Target, a bacterial S4 domain protein: MRLDKFLKLYRIIKRRTLAQQACDDGFVLVNGRPAKSGKELSQNDEVTVNFTQAGNRVRVKILRLRDGNVVSPEDISVTEEKLQ

Starting antibody Fv, numbered sequentially along each chain: VH: QVQLVQSGAEVKKPGSSVKVSCKASGGTSIILFISWVRQAPGQGLEWMGWIFRLQGKTNYAQKFQGRVIITADESSNTAYMELNSLKSEDTAVYYCAKPLRPKGEKQPYNLGGGLDIWGQGTMVTVSS VL: DIVLTQTPLSLPVSLGDQASISCRSSQSLLNSDGFTYLHWYLQKPGQSPKLLIYKVSNRASGVPDRFSGSGSGTDFTLKISRVEAEDLGVYFCSQAGLYGRMTFGAGTKLELK

The two are predicted to dock like this:
């Protein structure tokens, strides 16, 4: 699953085009490294989104990676950190 | 390369509202941060607020809190600033601007950066 | 809110002079990330402001090297080593901090004697 699709489907970023731009602007890390919007994700990857201006960081661990557009809360583990 | 193009000049009566648009063109990127700054005739620059589009978060200068609404269109590269309950002292040029996106630097992209691209400005005249 | 005090408010010069403009903030502009978000703009008559210097001392793209910025904490300076006609206009300092609550100095008009 592409990183930008993942971010949209699990509602980390509201729109896919915004998710693409967030990746291009360096807000998104996969396993601690900046990642492009087209990066293919794997089970056990950790996706971090640095919402610096909003004062938070969201870390998402991928527990189960599905094909298609069907998602479950059990697919991911989310940790939110306040940065202020 | 990227340009911020604003809507045209407006003449308003006291008590009405104005909504100014700011569209990014000439580039391929969605602009994640937009600040709004105004300038009354012969006066200095006054920050009104900003929008961070990734989470739809806004922040307003206290002077404008309750009168200003900054939004962005989800499907286009356009931001809006609406100022309500207009008074004659709201007569000004209204600018949108974006912060510099750092290149070759190890630092976050945020609204703390210098505003490197400005719209052409929108004159709003409030007269009775 | 952070107050920025610019001095002088008007700076008459001859072409070729060195010019120096001061910006003093009501509190330290050093942020928790180690950066100082103090910027300088030039506004020419009838134009939008243009970024000259960002984060104290970095020249924006296309800005000539006769412009330099310096300072730390609460005291900041913009210098023009040799004023040219295209440098005339109003100079503003600004601060935004990490969270972007921006304020501007009142401006310094650089004008011919």
């Amino acid at each position: 699953m592409r990183l930008d699709k993942f971010l949209k489907l699990y509602r980390i970023i509201k729109r896919r085009t915004l998710a693409q731009q967030a990746c291009d602007d360096g807000f998104v890390l996969v396993n601690g490294r900046p990642a492009k919007s087209g990066k293919e994700l794997s089970q056990n990857d950790e996706v971090t989104v640095n919402f610096t201006q909003a004062g938070n960081r969201v870390r998402v661990k991928i527990l189960r990676l599905r094909d298609g557009n069907v998602v479950s809360p059990e697919d991911i583990s989310v940790t939110e950190e306040k940065l202020q | 390369q990227v340009q911020l193009v604003q809507s045209g000049a407006e003449v308003k009566k006291p008590g009405s509202s104005v909504k100014v648009s700011c569209k990014a063109s000439g580039g391929t990127s969605i602009i994640l941060f937009i600040s709004w700054v105004r300038q009354a005739p012969g006066q200095g620059l006054e920050w009104m607020g900003w929008i961070f589009r990734l989470q739809g978060k806004t922040n307003y200068a206290q002077k404008f809190q309750g009168r200003v609404i900054i939004t962005a269109d989800e499907s286009s590269n356009t931001a809006y600033m609406e100022l309500n309950s207009l008074k004659s002292e709201d007569t000004a040029v209204y600018y949108c601007a974006k912060p510099l996106r750092p290149k070759g630097e190890k630092q976050p992209y945020n609204l703390g950066g210098g505003l490197d691209i400005w719209g052409q400005g929108t004159m709003v005249t409030v007269s009775s | 809110d952070i107050v920025l005090t610019q001095t002088p408010l008007s700076l008459p010069v001859s072409l070729g002079d060195q010019a120096s403009i001061s910006c003093r903030s009501s509190q330290s502009l050093l942020n928790s990330d180690g950066f100082t978000y103090l910027h300088w703009y030039l506004q020419k008559p009838g134009q939008s402001p243009k970024l000259l210097i960002y984060k104290v001392s970095n020249r924006a793209s296309g800005v000539p090297d006769r412009f330099s910025g310096s300072g730390s904490g609460t005291d900041f300076t913009l210098k023009i080593s040799r004023v040219e006609a295209e440098d005339l206009g109003v100079y503003f300092c600004s601060q935004a901090g990490l969270y972007g609550r921006m304020t501007f100095g009142a401006g310094t008009k650089l004008e011919l004697k």

All structures and binding outcomes here are predictions from modeled interfaces, not measurements.

## Round 1: heavy 52 and 54

Basically, heavy p.Phe52Asp with p.Leu54Ile in CDR-H2 pushed predicted binding upward, and the pair became part of the parent sequence. Heavy Phe52 had packed on target Phe27, Phe51 and Gln53, whereas Asp only grazed the surface. Heavy position 54 kept target Phe51 but traded Leu18, Ala22 and Phe27 for Ile13. The pose shifted, and heavy Gln55 gained a hydrogen bond to target Asn56. Less bulk may have let the loop settle better, though neither mutation was isolated.

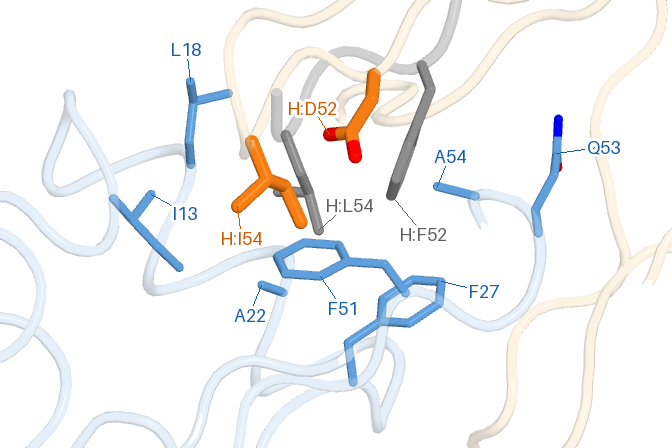
Heavy p.Phe52Asp and p.Leu54Ile, old side chains gray and new ones orange, with target residues including Ile13, Phe27 and Phe51 in blue. Dashes in these pictures mark polar contacts in a single prediction; some don't hold up in repeat predictions, and the text doesn't count them.

## Round 2: heavy 32 and 110

After heavy p.Leu32Tyr and p.Asn110Glu, the binder was predicted to hold the target more loosely than the parent sequence did. In CDR-H1, Leu32 had packed on target Gln21, Ala22 and Phe27. Tyr added hydrogen bonds to target Gln21, Ala22 and Asp25, while heavy Glu110 lost Asn's faint contact with target Thr52. The pose moved and CDR-H3 lost contacts around target Gly26 and Phe27, which may have outweighed the new bonds.

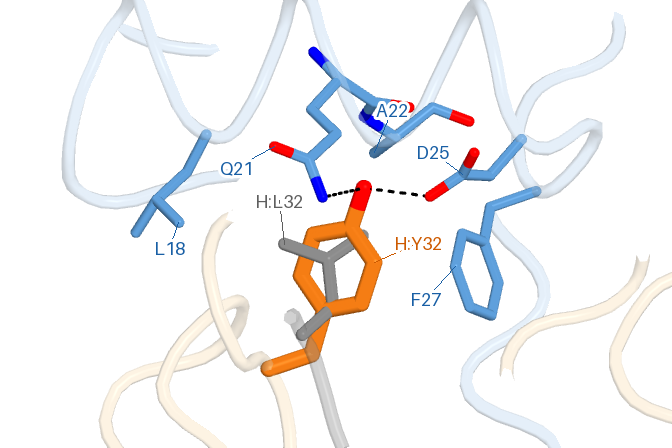
Heavy p.Leu32Tyr beside target Gln21, Ala22, Asp25 and Phe27.

## Round 3: heavy 33 and 57

Given heavy p.Phe33Val and p.Lys57Leu, the binder was expected to bind worse. In CDR-H1, Phe33 had reached target Phe27, Phe51 and Gln53, but Val reached only Gln53. In CDR-H2, Leu57 gave up a salt bridge to target Glu80, although it also removed a like charge near target Lys82. Either the lost aromatic packing or the lost ion pair could have been responsible.

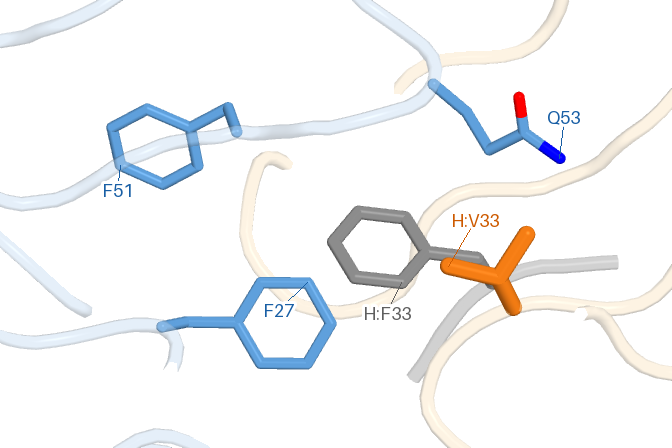
Heavy p.Phe33Val with target Phe27, Phe51 and Gln53.

## Round 4: light 97

Model output for light p.Gly97Ile: impaired binding. This CDR-L3 glycine had brushed target Gly55 and Leu83, and Ile made no lasting contact. The pose shifted, costing heavy-chain packing on target Ala22, Gly26 and Phe27. A branched side chain may have distorted a loop suited to glycine.

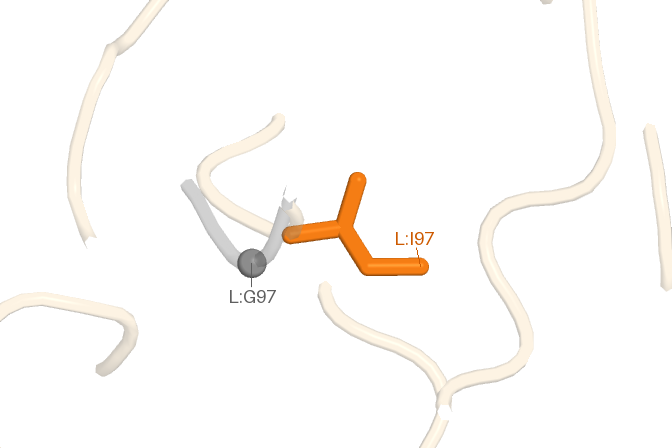
Light p.Gly97Ile, with the old binder laid onto the new pose and no target residue close enough to draw.

## Round 5: heavy 99

Basically, heavy p.Pro99Asn pushed predicted binding downward. In CDR-H3, Asn replaced proline's packing on target Gln53 with a hydrogen bond, and heavy Tyr109 lost its packing on target Leu29. The bond may not have repaid the cost of taking a polar amide out of water.

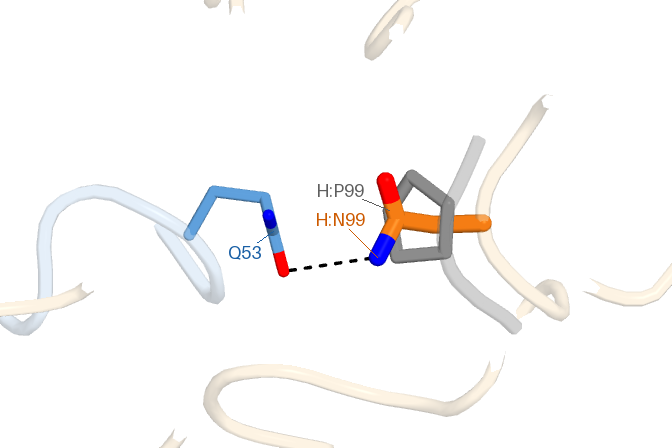
Heavy p.Pro99Asn beside target Gln53.

## Round 6: heavy 99 and 101, light 31

After heavy p.Pro99Gly, heavy p.Arg101Tyr and light p.Asn31Gly, the modeled binder held on more tightly, and this became the parent sequence. Heavy Gly99 no longer contacted target Gln53. Heavy Tyr101 gave up a salt bridge to target Asp25 but packed on both Asp25 and Phe27. In CDR-L1, Gly31 lost a hydrogen bond to the backbone of target Gln84, while neighboring light Ser32 gained one to that of target Lys82. The glycines may have helped the loops adjust, but the gain belonged to the set.

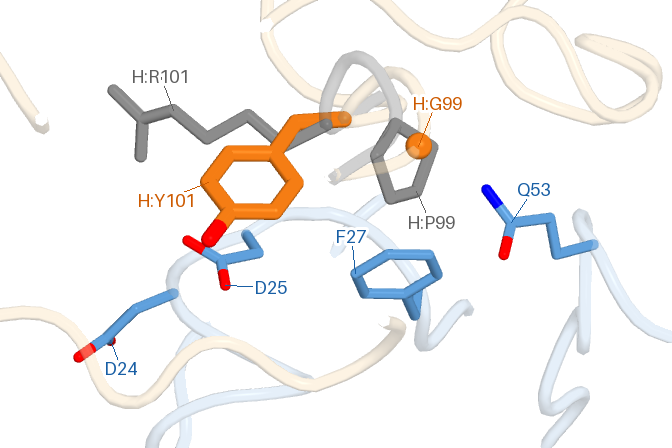
Heavy p.Arg101Tyr and p.Pro99Gly with target Asp25, Phe27 and Gln53.

## Round 7: heavy 99 and 101

Given heavy p.Gly99Arg and p.Tyr101Val, the binder was expected to bind far worse. Heavy Val101 still packed on target Asp25 and Phe27, and heavy Arg99 newly packed on and hydrogen-bonded to target Gln53. However, the pose shifted, heavy Ser35 lost its own bond to that glutamine, and CDR-H1 lost packing on target Ala22 and Phe51. Crowding by arginine was plausible, though not tested alone.

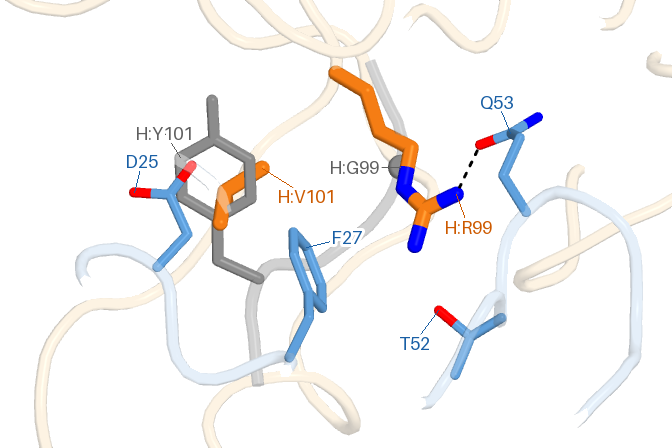
Heavy p.Gly99Arg and p.Tyr101Val near target Asp25, Phe27 and Gln53.

## Round 8: heavy 102

Model output for heavy p.Pro102Trp: impaired binding. This CDR-H3 proline had made no stable contact, whereas Trp packed on target Asp25, Gly26 and Pro34 and formed a backbone hydrogen bond with Asp25. These contacts did not explain the decline; proline may have been holding the loop in shape.

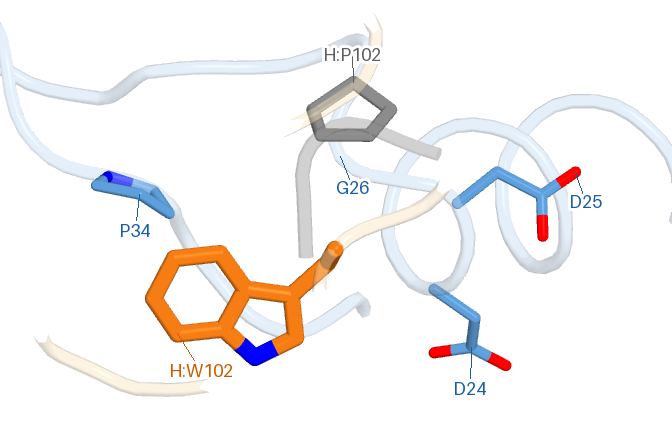
Heavy p.Pro102Trp with target Asp25, Gly26 and Pro34, the old binder laid onto the new pose.

## Round 9: heavy 30 and 54

Basically, heavy p.Ile30Arg with p.Ile54Trp pushed predicted binding sharply downward. In CDR-H1, Ile30 had packed on target Thr17 and Gln21, and Arg lost this hold on the helix. Heavy Trp54 left target Ile13 and spread over Leu18, Gln21, Ala22 and Phe51. In the shifted pose, heavy Leu32 lost its packing on target Gln21, Ala22 and Phe27, suggesting that the large ring competed for the same surface.

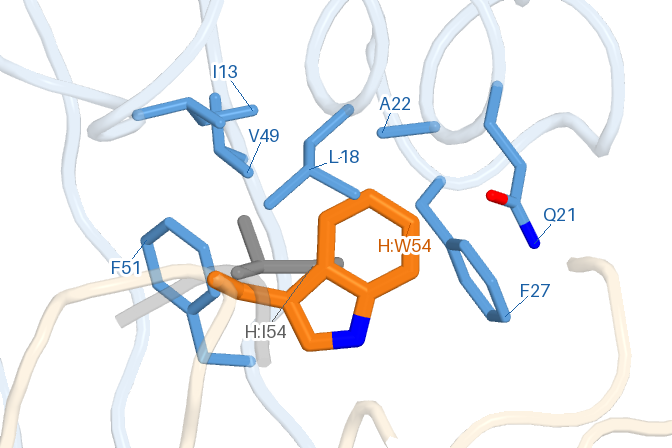
Heavy p.Ile54Trp among target Ile13, Leu18, Gln21, Ala22 and Phe51.

## Round 10: heavy 101

After heavy p.Tyr101Arg, the binder was predicted to hold on about as tightly as the parent sequence, which was retained. Arg kept the packing on target Asp25 and Phe27 and restored the salt bridge to Asp25, but heavy Phe33 lost contact with target Phe27 and Phe51. The tie suggested that tyrosine alone had not driven the gain in round 6.

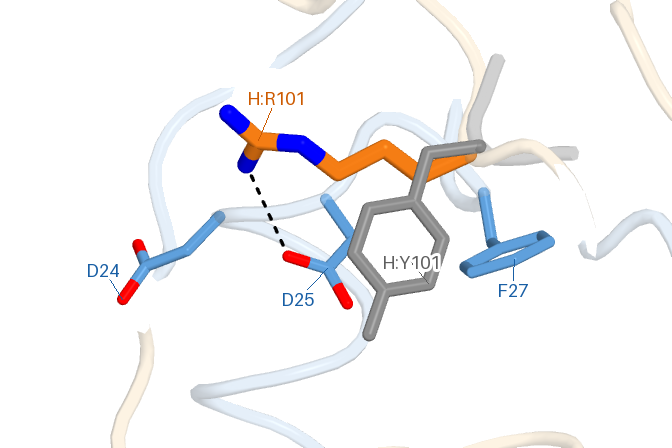
Heavy p.Tyr101Arg beside target Asp25 and Phe27.

## Round 11: heavy 53

Given heavy p.Arg53Pro, the binder was expected to bind far worse. Arg had only skimmed target Leu18, yet with Pro the complex could not be placed reliably. Proline restricts the backbone and lacks an amide hydrogen, so it probably disrupted the shape of CDR-H2.

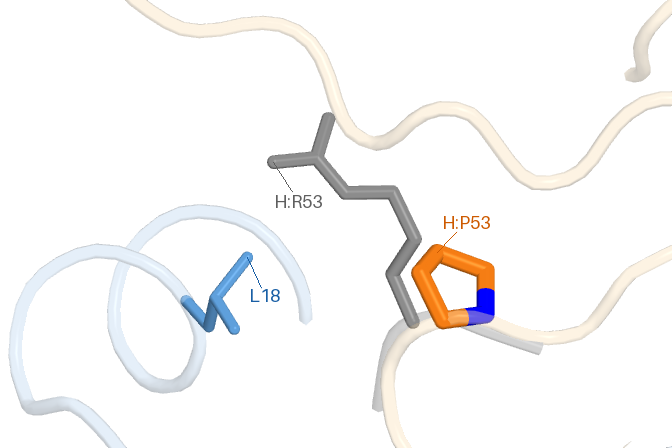
Heavy p.Arg53Pro near target Leu18.

## Round 12: heavy 50, 109 and 115

Model output for heavy p.Trp50Val, p.Tyr109His and p.Leu115Thr: impaired binding. In CDR-H2, Val50 lost tryptophan's packing on target Ala54. In CDR-H3, Tyr109 had packed on target Leu29 and Asn50 and hydrogen-bonded to the Gly32 backbone, none of which His retained. Heavy Thr115 lost a marginal contact with target Gln53. Shrinking the large aromatics was a likely cost, though their shares could not be separated.

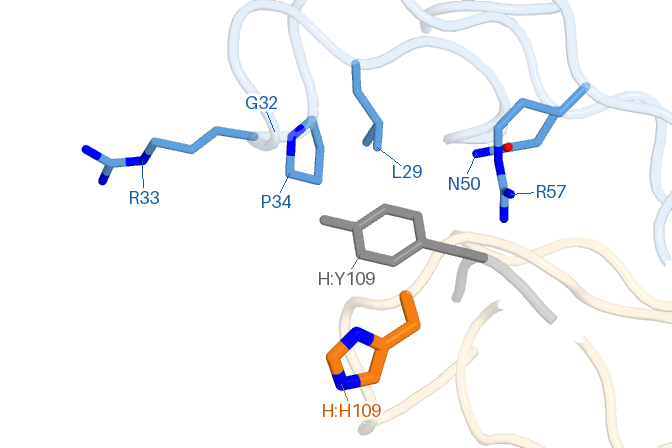
Heavy p.Tyr109His with target Leu29, Gly32, Pro34 and Asn50.

## Round 13: heavy 56

Basically, heavy p.Gly56Asp pushed predicted binding upward, and it joined the parent sequence. This CDR-H2 glycine had made no regular contact, while Asp formed a salt bridge with Lys14 in a basic target loop. Heavy Ser35 lost its hydrogen bond to target Gln53, but the added charge pairing apparently outweighed that.

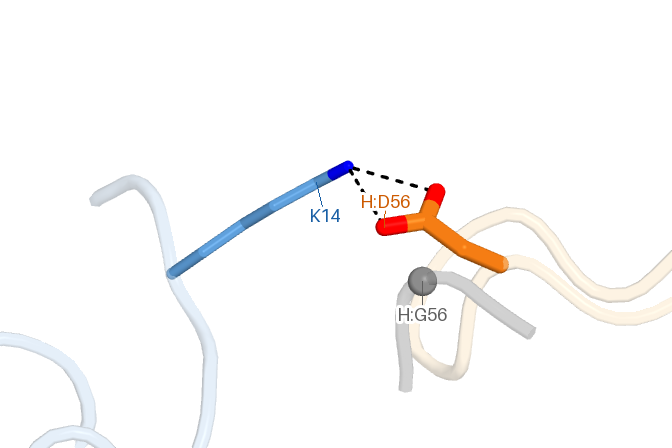
Heavy p.Gly56Asp beside target Lys14.

## Round 14: heavy 52, 54 and 101

After heavy p.Asp52Phe, p.Ile54Leu and p.Tyr101Arg, the binder was predicted to hold on far more loosely. These reversions to starting residues left no trustworthy binding mode, where heavy Ile54 had packed on target Ile13 and Phe51 and heavy Tyr101 had met target Asp25, Gly26 and Pro34. Because arginine had been tolerated in round 10, the CDR-H2 pair was the likelier cause, perhaps no longer fitting alongside the later mutations.

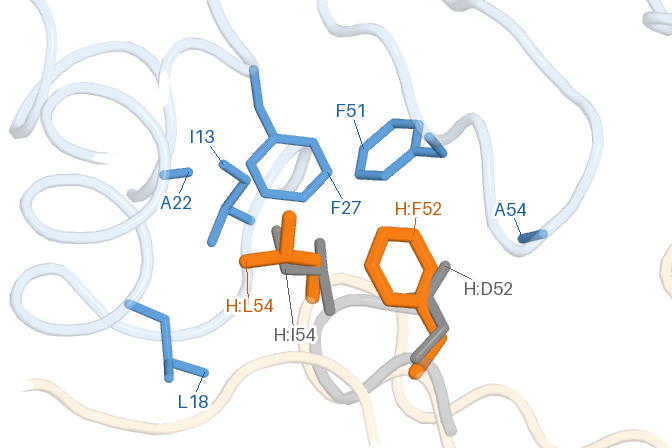
Heavy p.Asp52Phe and p.Ile54Leu near target Ile13, Phe27 and Phe51.

## Round 15: light 32

Given light p.Ser32Leu, the binder was expected to bind worse. In CDR-L1, Ser had hydrogen-bonded to the backbone of target Lys82, while Leu made a backbone bond with Leu83 instead. Light Tyr37, Leu98 and Tyr99 lost their packing on target Leu83 and Gln84. The small hydroxyl side chain may have kept the target's C-terminal tail in position.

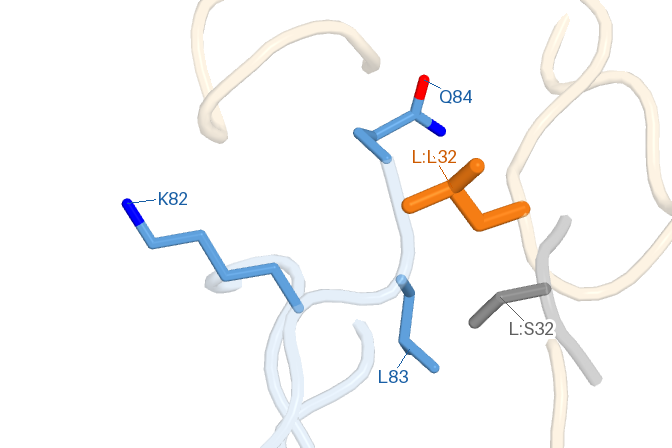
Light p.Ser32Leu with target Lys82, Leu83 and Gln84.

## Round 16: heavy 100 and light 100

Model output for heavy p.Leu100Ala and light p.Gly100Tyr: impaired binding. In CDR-H3, Ala lost leucine's packing on target Asp25, presumably being too short. In CDR-L3, Gly had lain close to target Gln53 and Ala54, and Tyr found no lasting contact. Either mutation could have contributed.

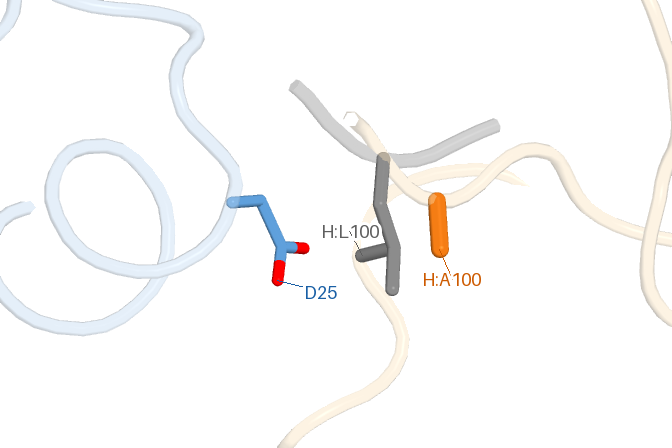
Heavy p.Leu100Ala beside target Asp25.

## Round 17: heavy 53 and light 99

Basically, heavy p.Arg53Leu with light p.Tyr99Arg left predicted binding about where it was, and the parent sequence stayed. Heavy Leu53 skimmed target Lys14 and Leu18 just as Arg had. In CDR-L3, Arg99 exchanged packing on target Gln84 for a backbone hydrogen bond with Leu83. The tie supported the idea that round 11 had reflected proline's backbone rather than the loss of arginine.

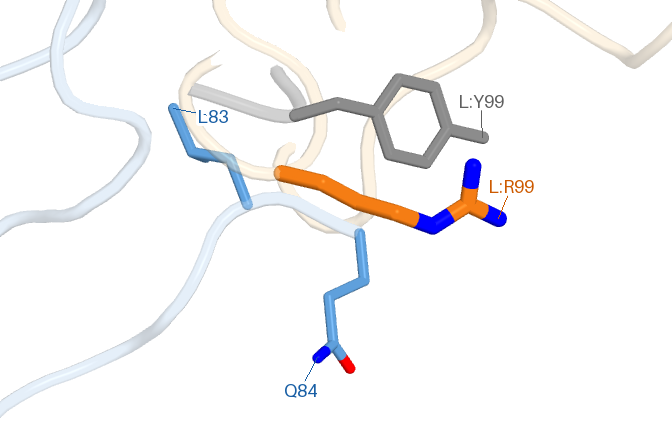
Light p.Tyr99Arg with target Leu83 and Gln84.

## Round 18: heavy 101

After heavy p.Tyr101Asn, the binder was predicted to hold on about as tightly as the parent sequence, which was kept. Tyr had made a backbone hydrogen bond with target Asp25 and packed on Gly26 and Pro34, whereas Asn packed on Asp25 and Phe27. This position seemed able to meet the same patch with quite different side chains.

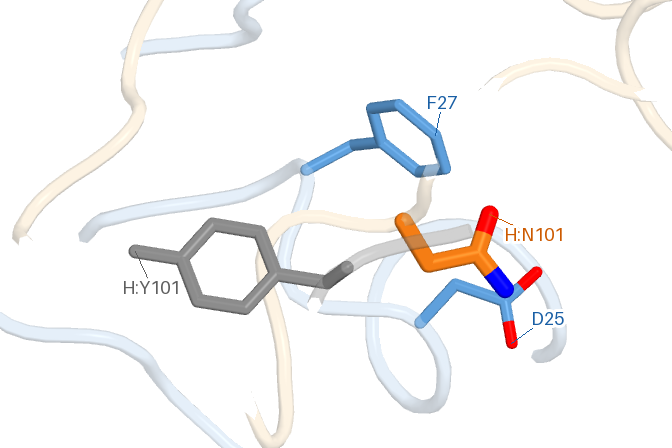
Heavy p.Tyr101Asn with target Asp25 and Phe27, the old binder laid onto the new pose.

## Final sequence

The best design came from round 13 and carried heavy p.Phe52Asp, p.Leu54Ile, p.Gly56Asp, p.Pro99Gly and p.Arg101Tyr, plus light p.Asn31Gly. It was predicted to bind far better than the starting design, with moderate confidence in the modeled interface.

Final Fv: VH: QVQLVQSGAEVKKPGSSVKVSCKASGGTSIILFISWVRQAPGQGLEWMGWIDRIQDKTNYAQKFQGRVIITADESSNTAYMELNSLKSEDTAVYYCAKGLYPKGEKQPYNLGGGLDIWGQGTMVTVSS VL: DIVLTQTPLSLPVSLGDQASISCRSSQSLLGSDGFTYLHWYLQKPGQSPKLLIYKVSNRASGVPDRFSGSGSGTDFTLKISRVEAEDLGVYFCSQAGLYGRMTFGAGTKLELK

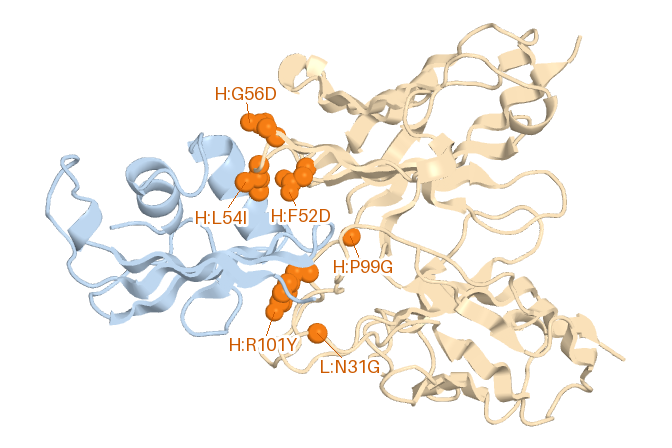
The final complex, target pale blue and binder pale orange, with side chains that differ from the start as orange spheres.

## What the predictions favored

On the heavy chain, the predictions favored aliphatic Ile30 and Leu32 against the target helix around Gln21, Ile54 against target Ile13 and Phe51, and Leu100 against target Asp25. They also favored keeping aromatic Phe33 and Trp50 by target Gln53 and Ala54, and Tyr109 by target Pro34. Most of this evidence came from combined mutations, as did the preference for small residues at heavy 52, heavy 99 and light 31.

The clearest single gain was acidic heavy Asp56 opposite target Lys14. It complemented salt bridges from heavy Glu74 to target Arg15 and from light Asp33 to target Arg57. At the target's tail, the predictions favored a small polar residue at light 32, with light Tyr37 and Leu98 packing on target Leu83. Heavy 101 accepted Tyr, Arg or Asn.

The predictions disfavored proline at heavy 53, tryptophan in place of heavy Pro102, and bulk at light Gly97. Variants that added large side chains at heavy 32, 54 or 99 also fared worse, gaining local contacts while their neighbors lost hold of the target.